# A nanobody against an endonuclease/exonuclease/phosphatase family protein

This site posed the problem of covering nonpolar side chains while satisfying the acids and bases interspersed among them. It spanned strands, a helix and a loop of an endonuclease/exonuclease/phosphatase family protein from the Bacteroidota/Chlorobiota group. All structures and changes in binding were computed, not measured.

Target sequence: MGFTEPSTHLKVMSFNIRYDNPGDGEHAWDHRKDRVINLIHFYQPDIFGLQEAVHHQVTYVEDHFPDYKRVGVGRDDGKQKGEYSPLFFNASAFEMIDSGTFWLSTTPDKPSKDWDAALPRIATWALLRRTNTNDTLLACNTHFDHRGEKARVESAKLLKSKLPQLAQKHPLILTGDFNSTPTSDPYKTLAGGNTLKDAYKQSEITAVGPYRSFGGFEVVADGQGERIDYIFVSDKIKVHRYATITEEQDGSYPSDHFPVFAEISW

Starting nanobody, numbered sequentially: DVQLQASGGGSVQAGGSLRLSCVASQNISSFSVLGWYRQVPGSQRERVALIFRESLDFAGSVEGRFTISRDNAKNSIYLQMNNLKPEDSAVYYCRALQNNFYWGQGTQVTVSS

Co-folded model of the target and the binder:
């Protein structure tokens, strides 16, 4: 026995893949890009959001996932310049109804930065119709500023305002690198109220993997690293399981962040 | 490319009705998404009503008051807006998805109290 209803469960991943910086030496993209690809292939997420991907990293991932579609633009110009926060979704499981990008600023319709942000930051979203259930889901992926605490708080407020308007009556997931720990004001703003819930805390069974989501390319980091990567879900979504994925090969990690992964339904 | 021509906007008193039309330059029978968005100056475009294949989706603020339909023979999409409220005043845009998303030019709807 064992009835599985696979068409109702979704696999979601958030993965900061570290931008291509030649100064990373042995950790530069060319040395680790296939580990990134292989990890995502193995877990087969129905939807995944990436952070820190520059254009050639985005196209590399696209080329290795021909059954997926991608939305997202570069944060610097709304085209190809700068880091993306792209969303990828399995085209056999979803059809796109709508999509867009907004900047985490007071002028969200155009490339911009505000408050104490060091860099322009974006949220990428897609309204997706599931082909087998005809349910609709809003997915959003983002990457909060790494320096500006006020910018992160204001970004959290902006998301809490815009995402319900985009989702309307439909379920909502939010993936990202929030550069914010669970005790911080940006996290409290996101997780406060009833709109968004931390998938780690909502998991029906004990989460697997370390608490931290940032490892800095380290093999072992006792008491080091923070949980700053999250999957948030709206109230109606059940989280069946959650993992922080620490896959490595001979001490070589695919990124300085670990992917976070959840299986959900509603 | 697909061209969309929206029409039927105008001024009406609260409680009134308007019917918007959008004519596509190509056969719409194969389009996966057809629908209407609206925008008030200074705000983002709001999704109002969509036809996704055989399914309909409405914003909560218009549900029960607006209906959406298509006429494949005329390559047209319609939005019937009943019991209009001042809050419905906006520029209305039709939108379509085939391989890419396409927007029509807007048509102004003004509802006076």
């Amino acid at each position: 026995m064992g009835f599985t209803e696979p068409s109702t469960h979704l696999k979601v991943m958030s993965f900061n893949i570290r931008y291509d910086n030649p100064g990373d030496g042995e950790h530069a993209w060319d040395h680790r890009k296939d580990r990134v690809i292989n990890l995502i292939h193995f877990y087969q997420p129905d939807i995944f959001g990436l952070q820190e991907a520059v254009h050639h990293q985005v196209t590399y991932v696209e080329d290795h996932f021909p059954d997926y579609k991608r939305v997202g633009v570069g944060r610097d110009d709304g085209k190809q310049k700068g880091e993306y926060s792209p969303l990828f979704f399995n085209a056999s499981a979803f059809e796109m109804i709508d999509s867009g990008t907004f900047w985490l600023s007071t002028t969200p319709d155009k490339p911009s930065k505000d408050w104490d942000a060091a860099l322009p930051r974006i949220a990428t979203w897609a309204l997706l119709r599931r082909t087998n259930t005809n349910d609709t889901l809003l997915a959003c992926n983002t990457h909060f500023d790494h320096r500006g605490e006020k910018a992160r708080v204001e970004s959290a407020k902006l998301l809490k305002s815009k995402l319900p308007q985009l989702a309307q009556k439909h379920p909502l997931i939010l993936t990202g690198d929030f550069n914010s720990t669970p005790t911080s004001d940006p996290y409290k703003t996101l997780a406060g109220g009833n709109t968004l819930k931390d998938a780690y805390k909502q998991s029906e069974i004990t989460a697997v993997g370390p608490y931290r989501s940032f490892g800095g390319f380290e093999v072992v980091a006792d008491g080091q690293g923070e949980r700053i990567d999250y999957i948030f879900v709206s109230d109606k979504i059940k989280v069946h399981r959650y993992a922080t994925i620490t896959e490595e090969q001979d001490g070589s990690y695919p990124s300085d962040h670990f992917p976070v992964f959840a299986e959900i339904s509603w | 490319d697909v061209q969309l021509q929206a029409s039927g906007g105008g001024s009406v008193q609260a409680g009134g009705s308007l019917r918007l039309s959008c004519v596509a330059s190509q056969n719409i029978s194969s389009f996966s998404v057809l629908g209407w968005y609206r925008q008030v100056p200074g705000s983002q475009r709001e999704r109002v009503a969509l036809i996704f294949r055989e399914s309909l989706d409405f914003a909560g603020s218009v549900e029960g008051r607006f209906t959406i339909s298509r006429d494949n023979a005329k390559n047209s999409i319609y939005l019937q807006m009943n019991n209009l409220k001042p809050e419905d005043s906006a520029v209305y845009y039709c939108r379509a998805l085939q391989n890419n998303f396409y927007w029509g030019q807007g048509t102004q709807v003004t509802v006076s109290s």

The starting binder placed Val33, Phe52 and Phe101 against target Ile97. Its Arg53, Arg95 and Glu63 formed salt bridges with target Glu95, Asp98 and Lys169, respectively, while framework residues Tyr37, Gln44 and Arg47 supplied hydrogen bonds. Each trial mutated the current lead, the best design up to that point.

## 1. Val33Met and Phe52Met

According to the prediction, the Val33Met/Phe52Met variant bound worse than the starting design. Binder Val33 in CDR1 had touched target Ile97, and binder Phe52 in CDR2 had rested against target Glu95, Ile97 and Arg129. The variant could not be placed reliably. Flexible methionines may have fitted less well than the more rigid originals, though their effects could not be separated.

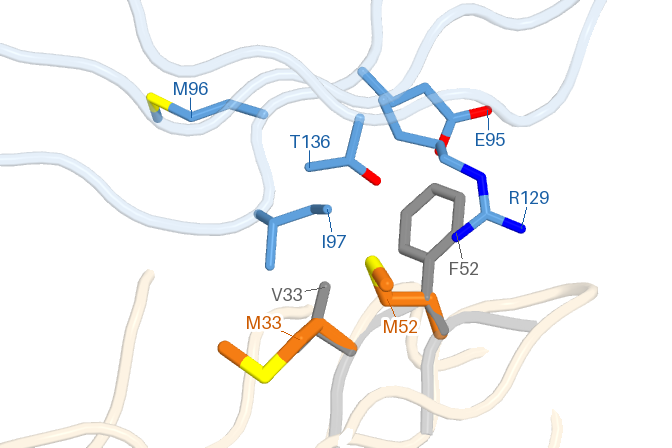
Phe52Met and Val33Met laid onto the earlier pose near target Glu95, Ile97 and Arg129, with old side chains gray, new ones orange and target residues blue. Only one of the repeated predictions is pictured each time, with dashes for its possible hydrogen bonds; the text counts only contacts that most of the models share.

## 2. Leu50Phe and Phe52Val

With Leu50Phe and Phe52Val in CDR2, interaction with the target was predicted to be disfavoured. Binder Leu50 had only grazed target Ile97, and no dependable pose emerged for the variant. A ring at position 50 may have been unable to replace the surface lost at 52.

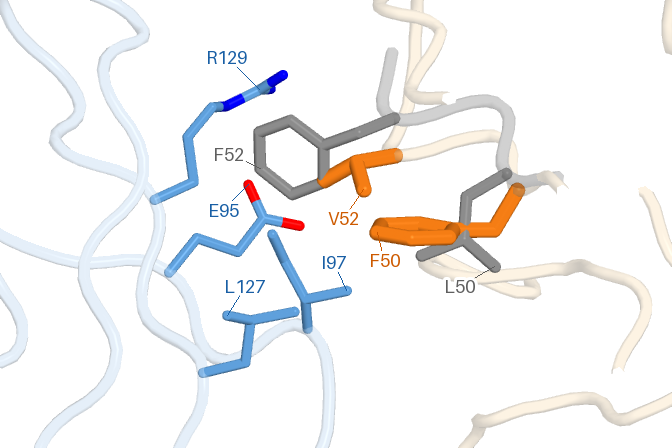
Phe52Val and Leu50Phe near target Glu95, Ile97, Leu127 and Arg129.

## 3. Ala59Val and Arg95Gln

Introduced into the current lead, Ala59Val and Arg95Gln produced a predicted loss in binding. Binder Ala59 in CDR2 had brushed target Gln168, whereas binder Arg95 in CDR3 had paired with target Asp98. The variant's pose was uncertain. Neutral glutamine cannot form that salt bridge, a plausible cause, although valine may have contributed.

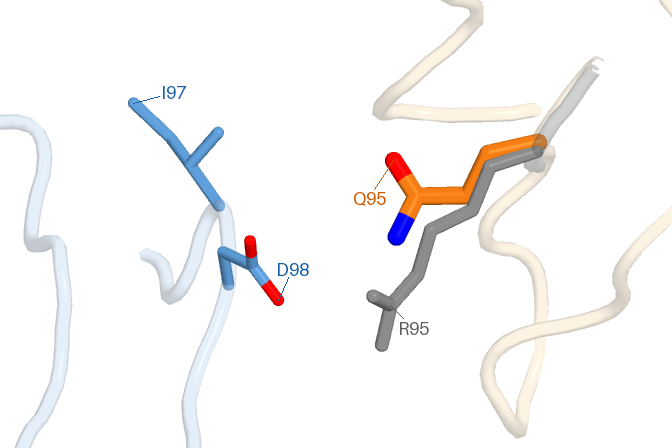
Arg95Gln laid onto the earlier pose near target Ile97 and Asp98.

## 4. Phe52Tyr and Phe58Trp

The Phe52Tyr/Phe58Trp variant was predicted to bind worse than the current lead. Tyrosine added a hydroxyl to the binder ring covering target Ile97, and tryptophan enlarged a CDR2 residue that had scarcely reached target Lys169. Either might have crowded the interface, but without a trustworthy pose the cause remained open.

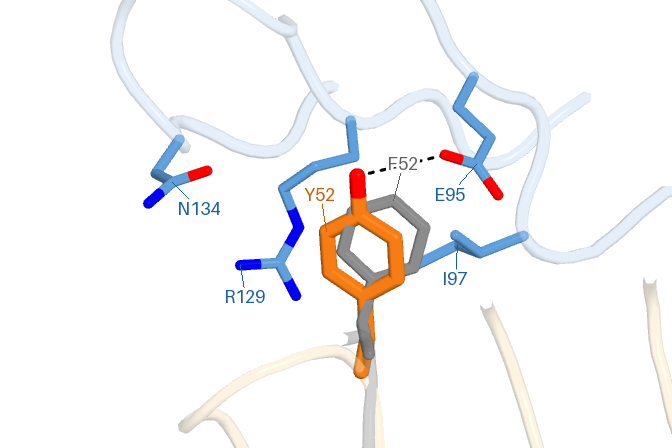
Phe52Tyr near target Glu95, Ile97, Arg129 and Asn134.

## 5. Leu97Gly and Gln98Arg

Under Leu97Gly and Gln98Arg in CDR3, the modelled interaction was disfavoured. Binder Leu97 had made marginal contact with target Met96, and binder Gln98 had no lasting partner. The variant's placement was unresolved, and these sparse contacts did not explain the loss.

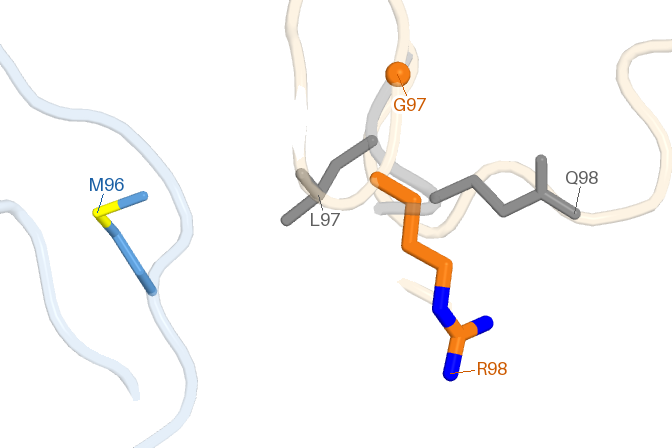
Leu97Gly and Gln98Arg near target Met96.

## 6. Val33Thr and Asn99Asp

Together, Val33Thr and Asn99Asp produced a predicted gain in binding, and the variant became the current lead. Threonine resembles valine in shape but carries a hydroxyl, and binder Thr33 hydrogen-bonded to the backbone of target Ile97 while still touching that residue. Binder Arg95 also gained a hydrogen bond to the backbone of target Ser99. Binder Asp99 in CDR3, like the asparagine before it, made no consistent contact. Better satisfaction of the target's strand backbone was a likely explanation, but neither mutation was tested alone.

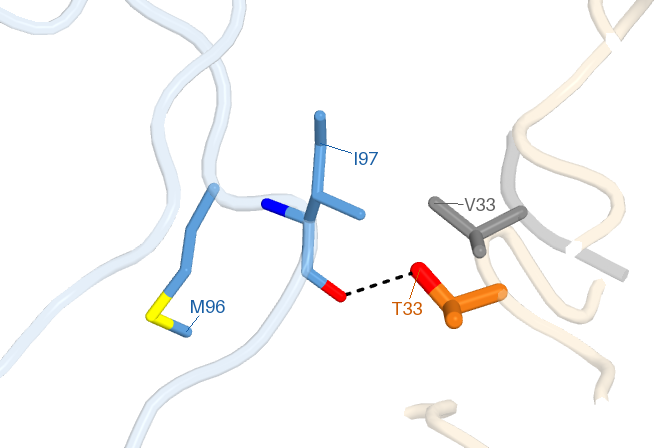
Val33Thr beside target Met96 and Ile97.

## 7. Ser55Asp and Asp57Glu

According to the prediction, the Ser55Asp/Asp57Glu variant bound better than the current lead, and both CDR2 mutations were kept. At binder position 55, a hydrogen bond to target Arg129 became a salt bridge. The longer binder Glu57 preserved the aspartate's hydrogen bond to target His170 and also formed a salt bridge with target Arg129. The two carboxylates probably complemented this basic patch, with their individual shares unknown.

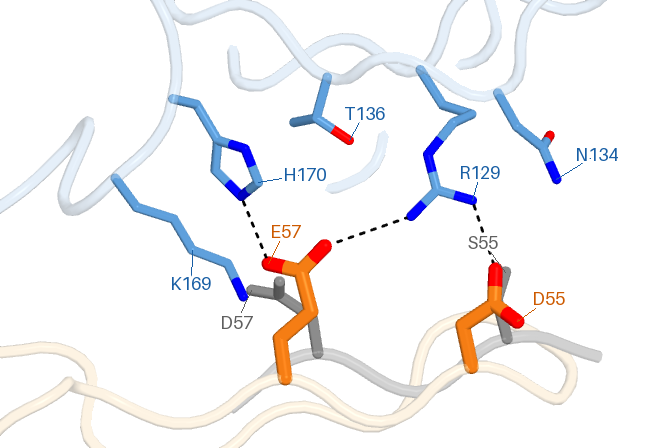
Asp57Glu and Ser55Asp near target Arg129, Lys169 and His170.

## 8. Thr33Tyr

Under Thr33Tyr, interaction with the target was predicted to be strongly disfavoured. Binder Thr33 had both packed against target Ile97 and bonded to its backbone, whereas the variant found no convincing pose. Alongside the earlier methionine variant, this suggested little room for a large side chain.

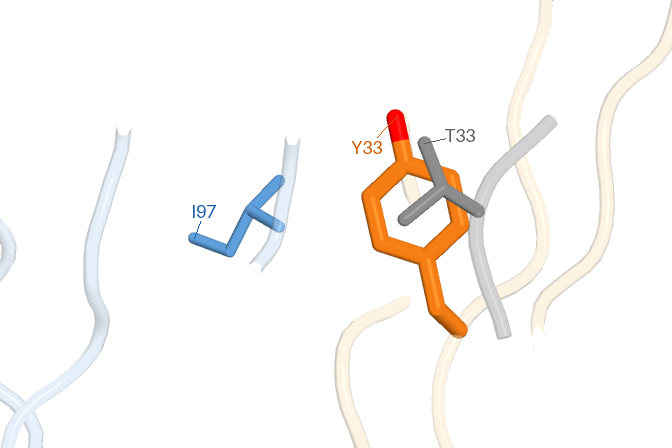
Thr33Tyr beside target Ile97.

## 9. Arg95Tyr

Introduced into the current lead, Arg95Tyr produced a computed loss in binding. Tyrosine still touched target Asp98, but a hydrogen bond replaced the salt bridge, and the bond to the backbone of target Ser99 disappeared. Binder Phe101 lost its packing against target Met96 and Asp98. Binder Arg47 took up a salt bridge with target Asp98, and binder Gly60 replaced it in making a backbone hydrogen bond to target Gln168. This rearrangement apparently could not compensate for removing arginine's charge and reach, both of which glutamine had also lacked.

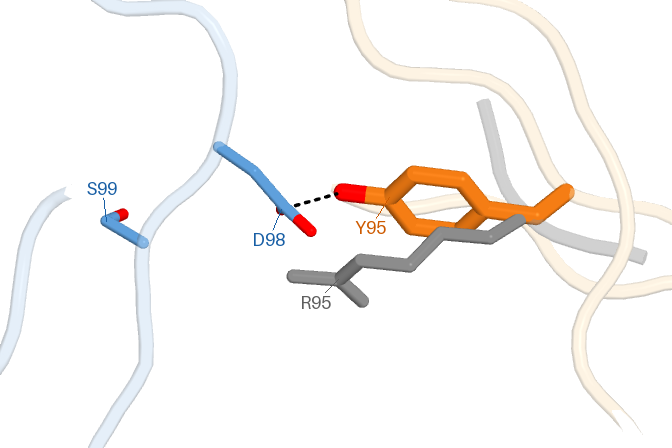
Arg95Tyr beside target Asp98 and Ser99.

## 10. Gln98Thr

The Gln98Thr variant was predicted to bind about as well as the current lead and was not kept. Neither side chain at this binder position engaged the target persistently, which probably made the exchange of neutral polar residues inconsequential.

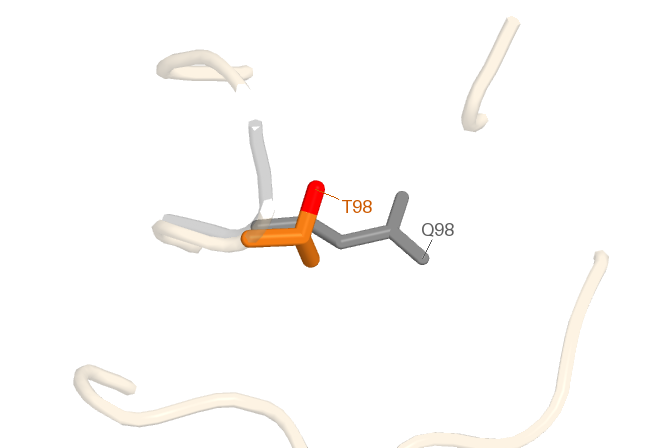
Gln98Thr, with no target residue close enough to be drawn.

## 11. Arg53Lys

Under Arg53Lys in CDR2, the modelled interaction was essentially unaffected, and the lead retained arginine. Lysine preserved the salt bridge with target Glu95, suggesting that either positive side chain could serve.

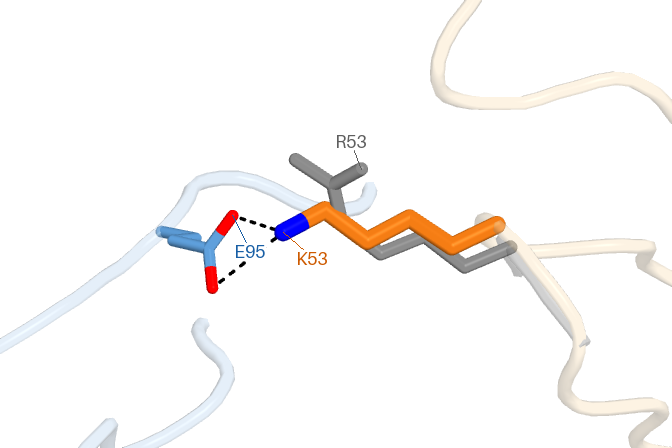
Arg53Lys beside target Glu95.

## 12. Phe52Leu

On its own, Phe52Leu produced a large predicted loss in binding. Leucine still packed against target Ile97 and Arg129, and its backbone hydrogen-bonded to the latter, but contact with target Glu95 vanished. So did the bonds from binder Thr33 and Arg95 to the target backbone. New packing by binder Arg47, Asp55 and Leu97 did not offset this. The phenyl ring may have seated the binder correctly for those backbone bonds, consistent with the losses in every variant that replaced it.

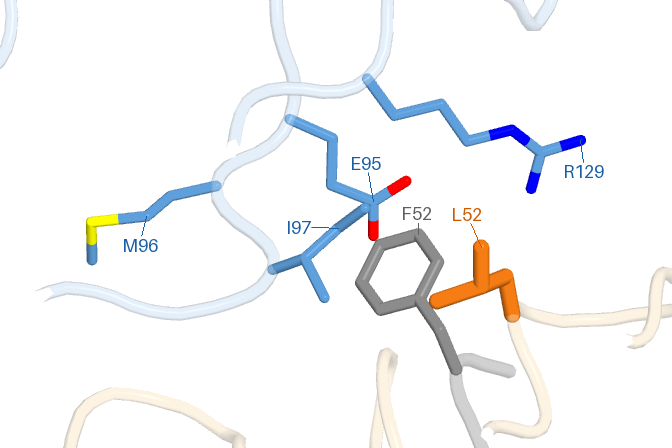
Phe52Leu near target Glu95, Met96, Ile97 and Arg129.

## 13. Leu97Gly

According to the prediction, the Leu97Gly variant bound far better than the current lead, which it replaced. Binder Leu97 had only skimmed target Met96 and Ile97, and glycine made no regular contact. Elsewhere, binder Asp99 gained a salt bridge with target Lys69, and binder Gln44 packed against target Ser161. Removing bulk or freeing the backbone may have let CDR3 settle differently. The same mutation had appeared in the unfavourable trial 5, but with Gln98Arg and before Asp99 and the other retained mutations, so either difference could explain the contrast.

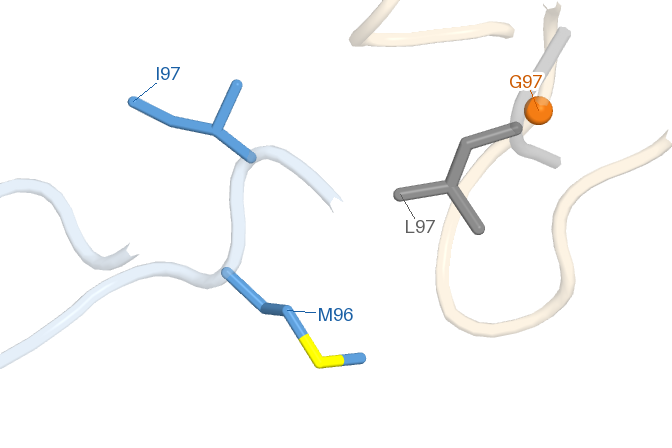
Leu97Gly near target Met96 and Ile97.

## 14. Leu56Pro and Asn100Asp

With Leu56Pro in CDR2 and Asn100Asp in CDR3, predicted binding was largely unchanged, and neither was adopted. Both binder positions lacked stable target contacts before and after, which probably explained the tolerance.

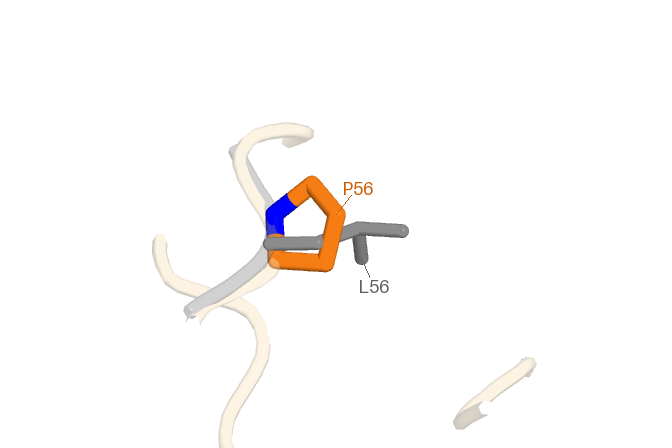
Leu56Pro, with no target residue near enough to be drawn.

## The resulting design and what the predictions favoured

The best design came from trial 13 and carried Val33Thr, Ser55Asp, Asp57Glu, Leu97Gly and Asn99Asp. It was predicted to bind far better than the start, with a confidently modelled interface.

Final nanobody: DVQLQASGGGSVQAGGSLRLSCVASQNISSFSTLGWYRQVPGSQRERVALIFREDLEFAGSVEGRFTISRDNAKNSIYLQMNNLKPEDSAVYYCRAGQDNFYWGQGTQVTVSS

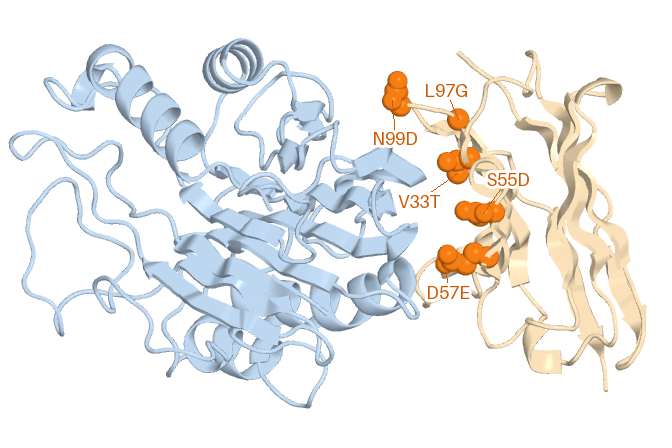
The final complex, with the target pale blue, the binder pale orange and side chains differing from the start as orange spheres.

The predictions favoured covering target Ile97 with binder Leu50, Phe52 and Phe101, plus a small threonine at 33 that also bonded to the strand backbone. Around this core they favoured matched charges: binder arginine or lysine at 53 for target Glu95, binder Arg95 for target Asp98, binder Asp55 for target Arg129, and binder Asp99 for target Lys69. Binder Glu57 kept its hydrogen bond to target His170, although its salt bridge was absent from the final model.

Polar framework residues completed the modelled interface, with binder Tyr37 on target Asp98, binder Gln44 on the helix around target Lys162, and binder Arg47 on target Leu166 and Gln168. The predictions preferred glycine to leucine at binder position 97 in the improved background, and argued against bulk at 33, replacing the phenylalanine at 52, or removing the positive charge at 95.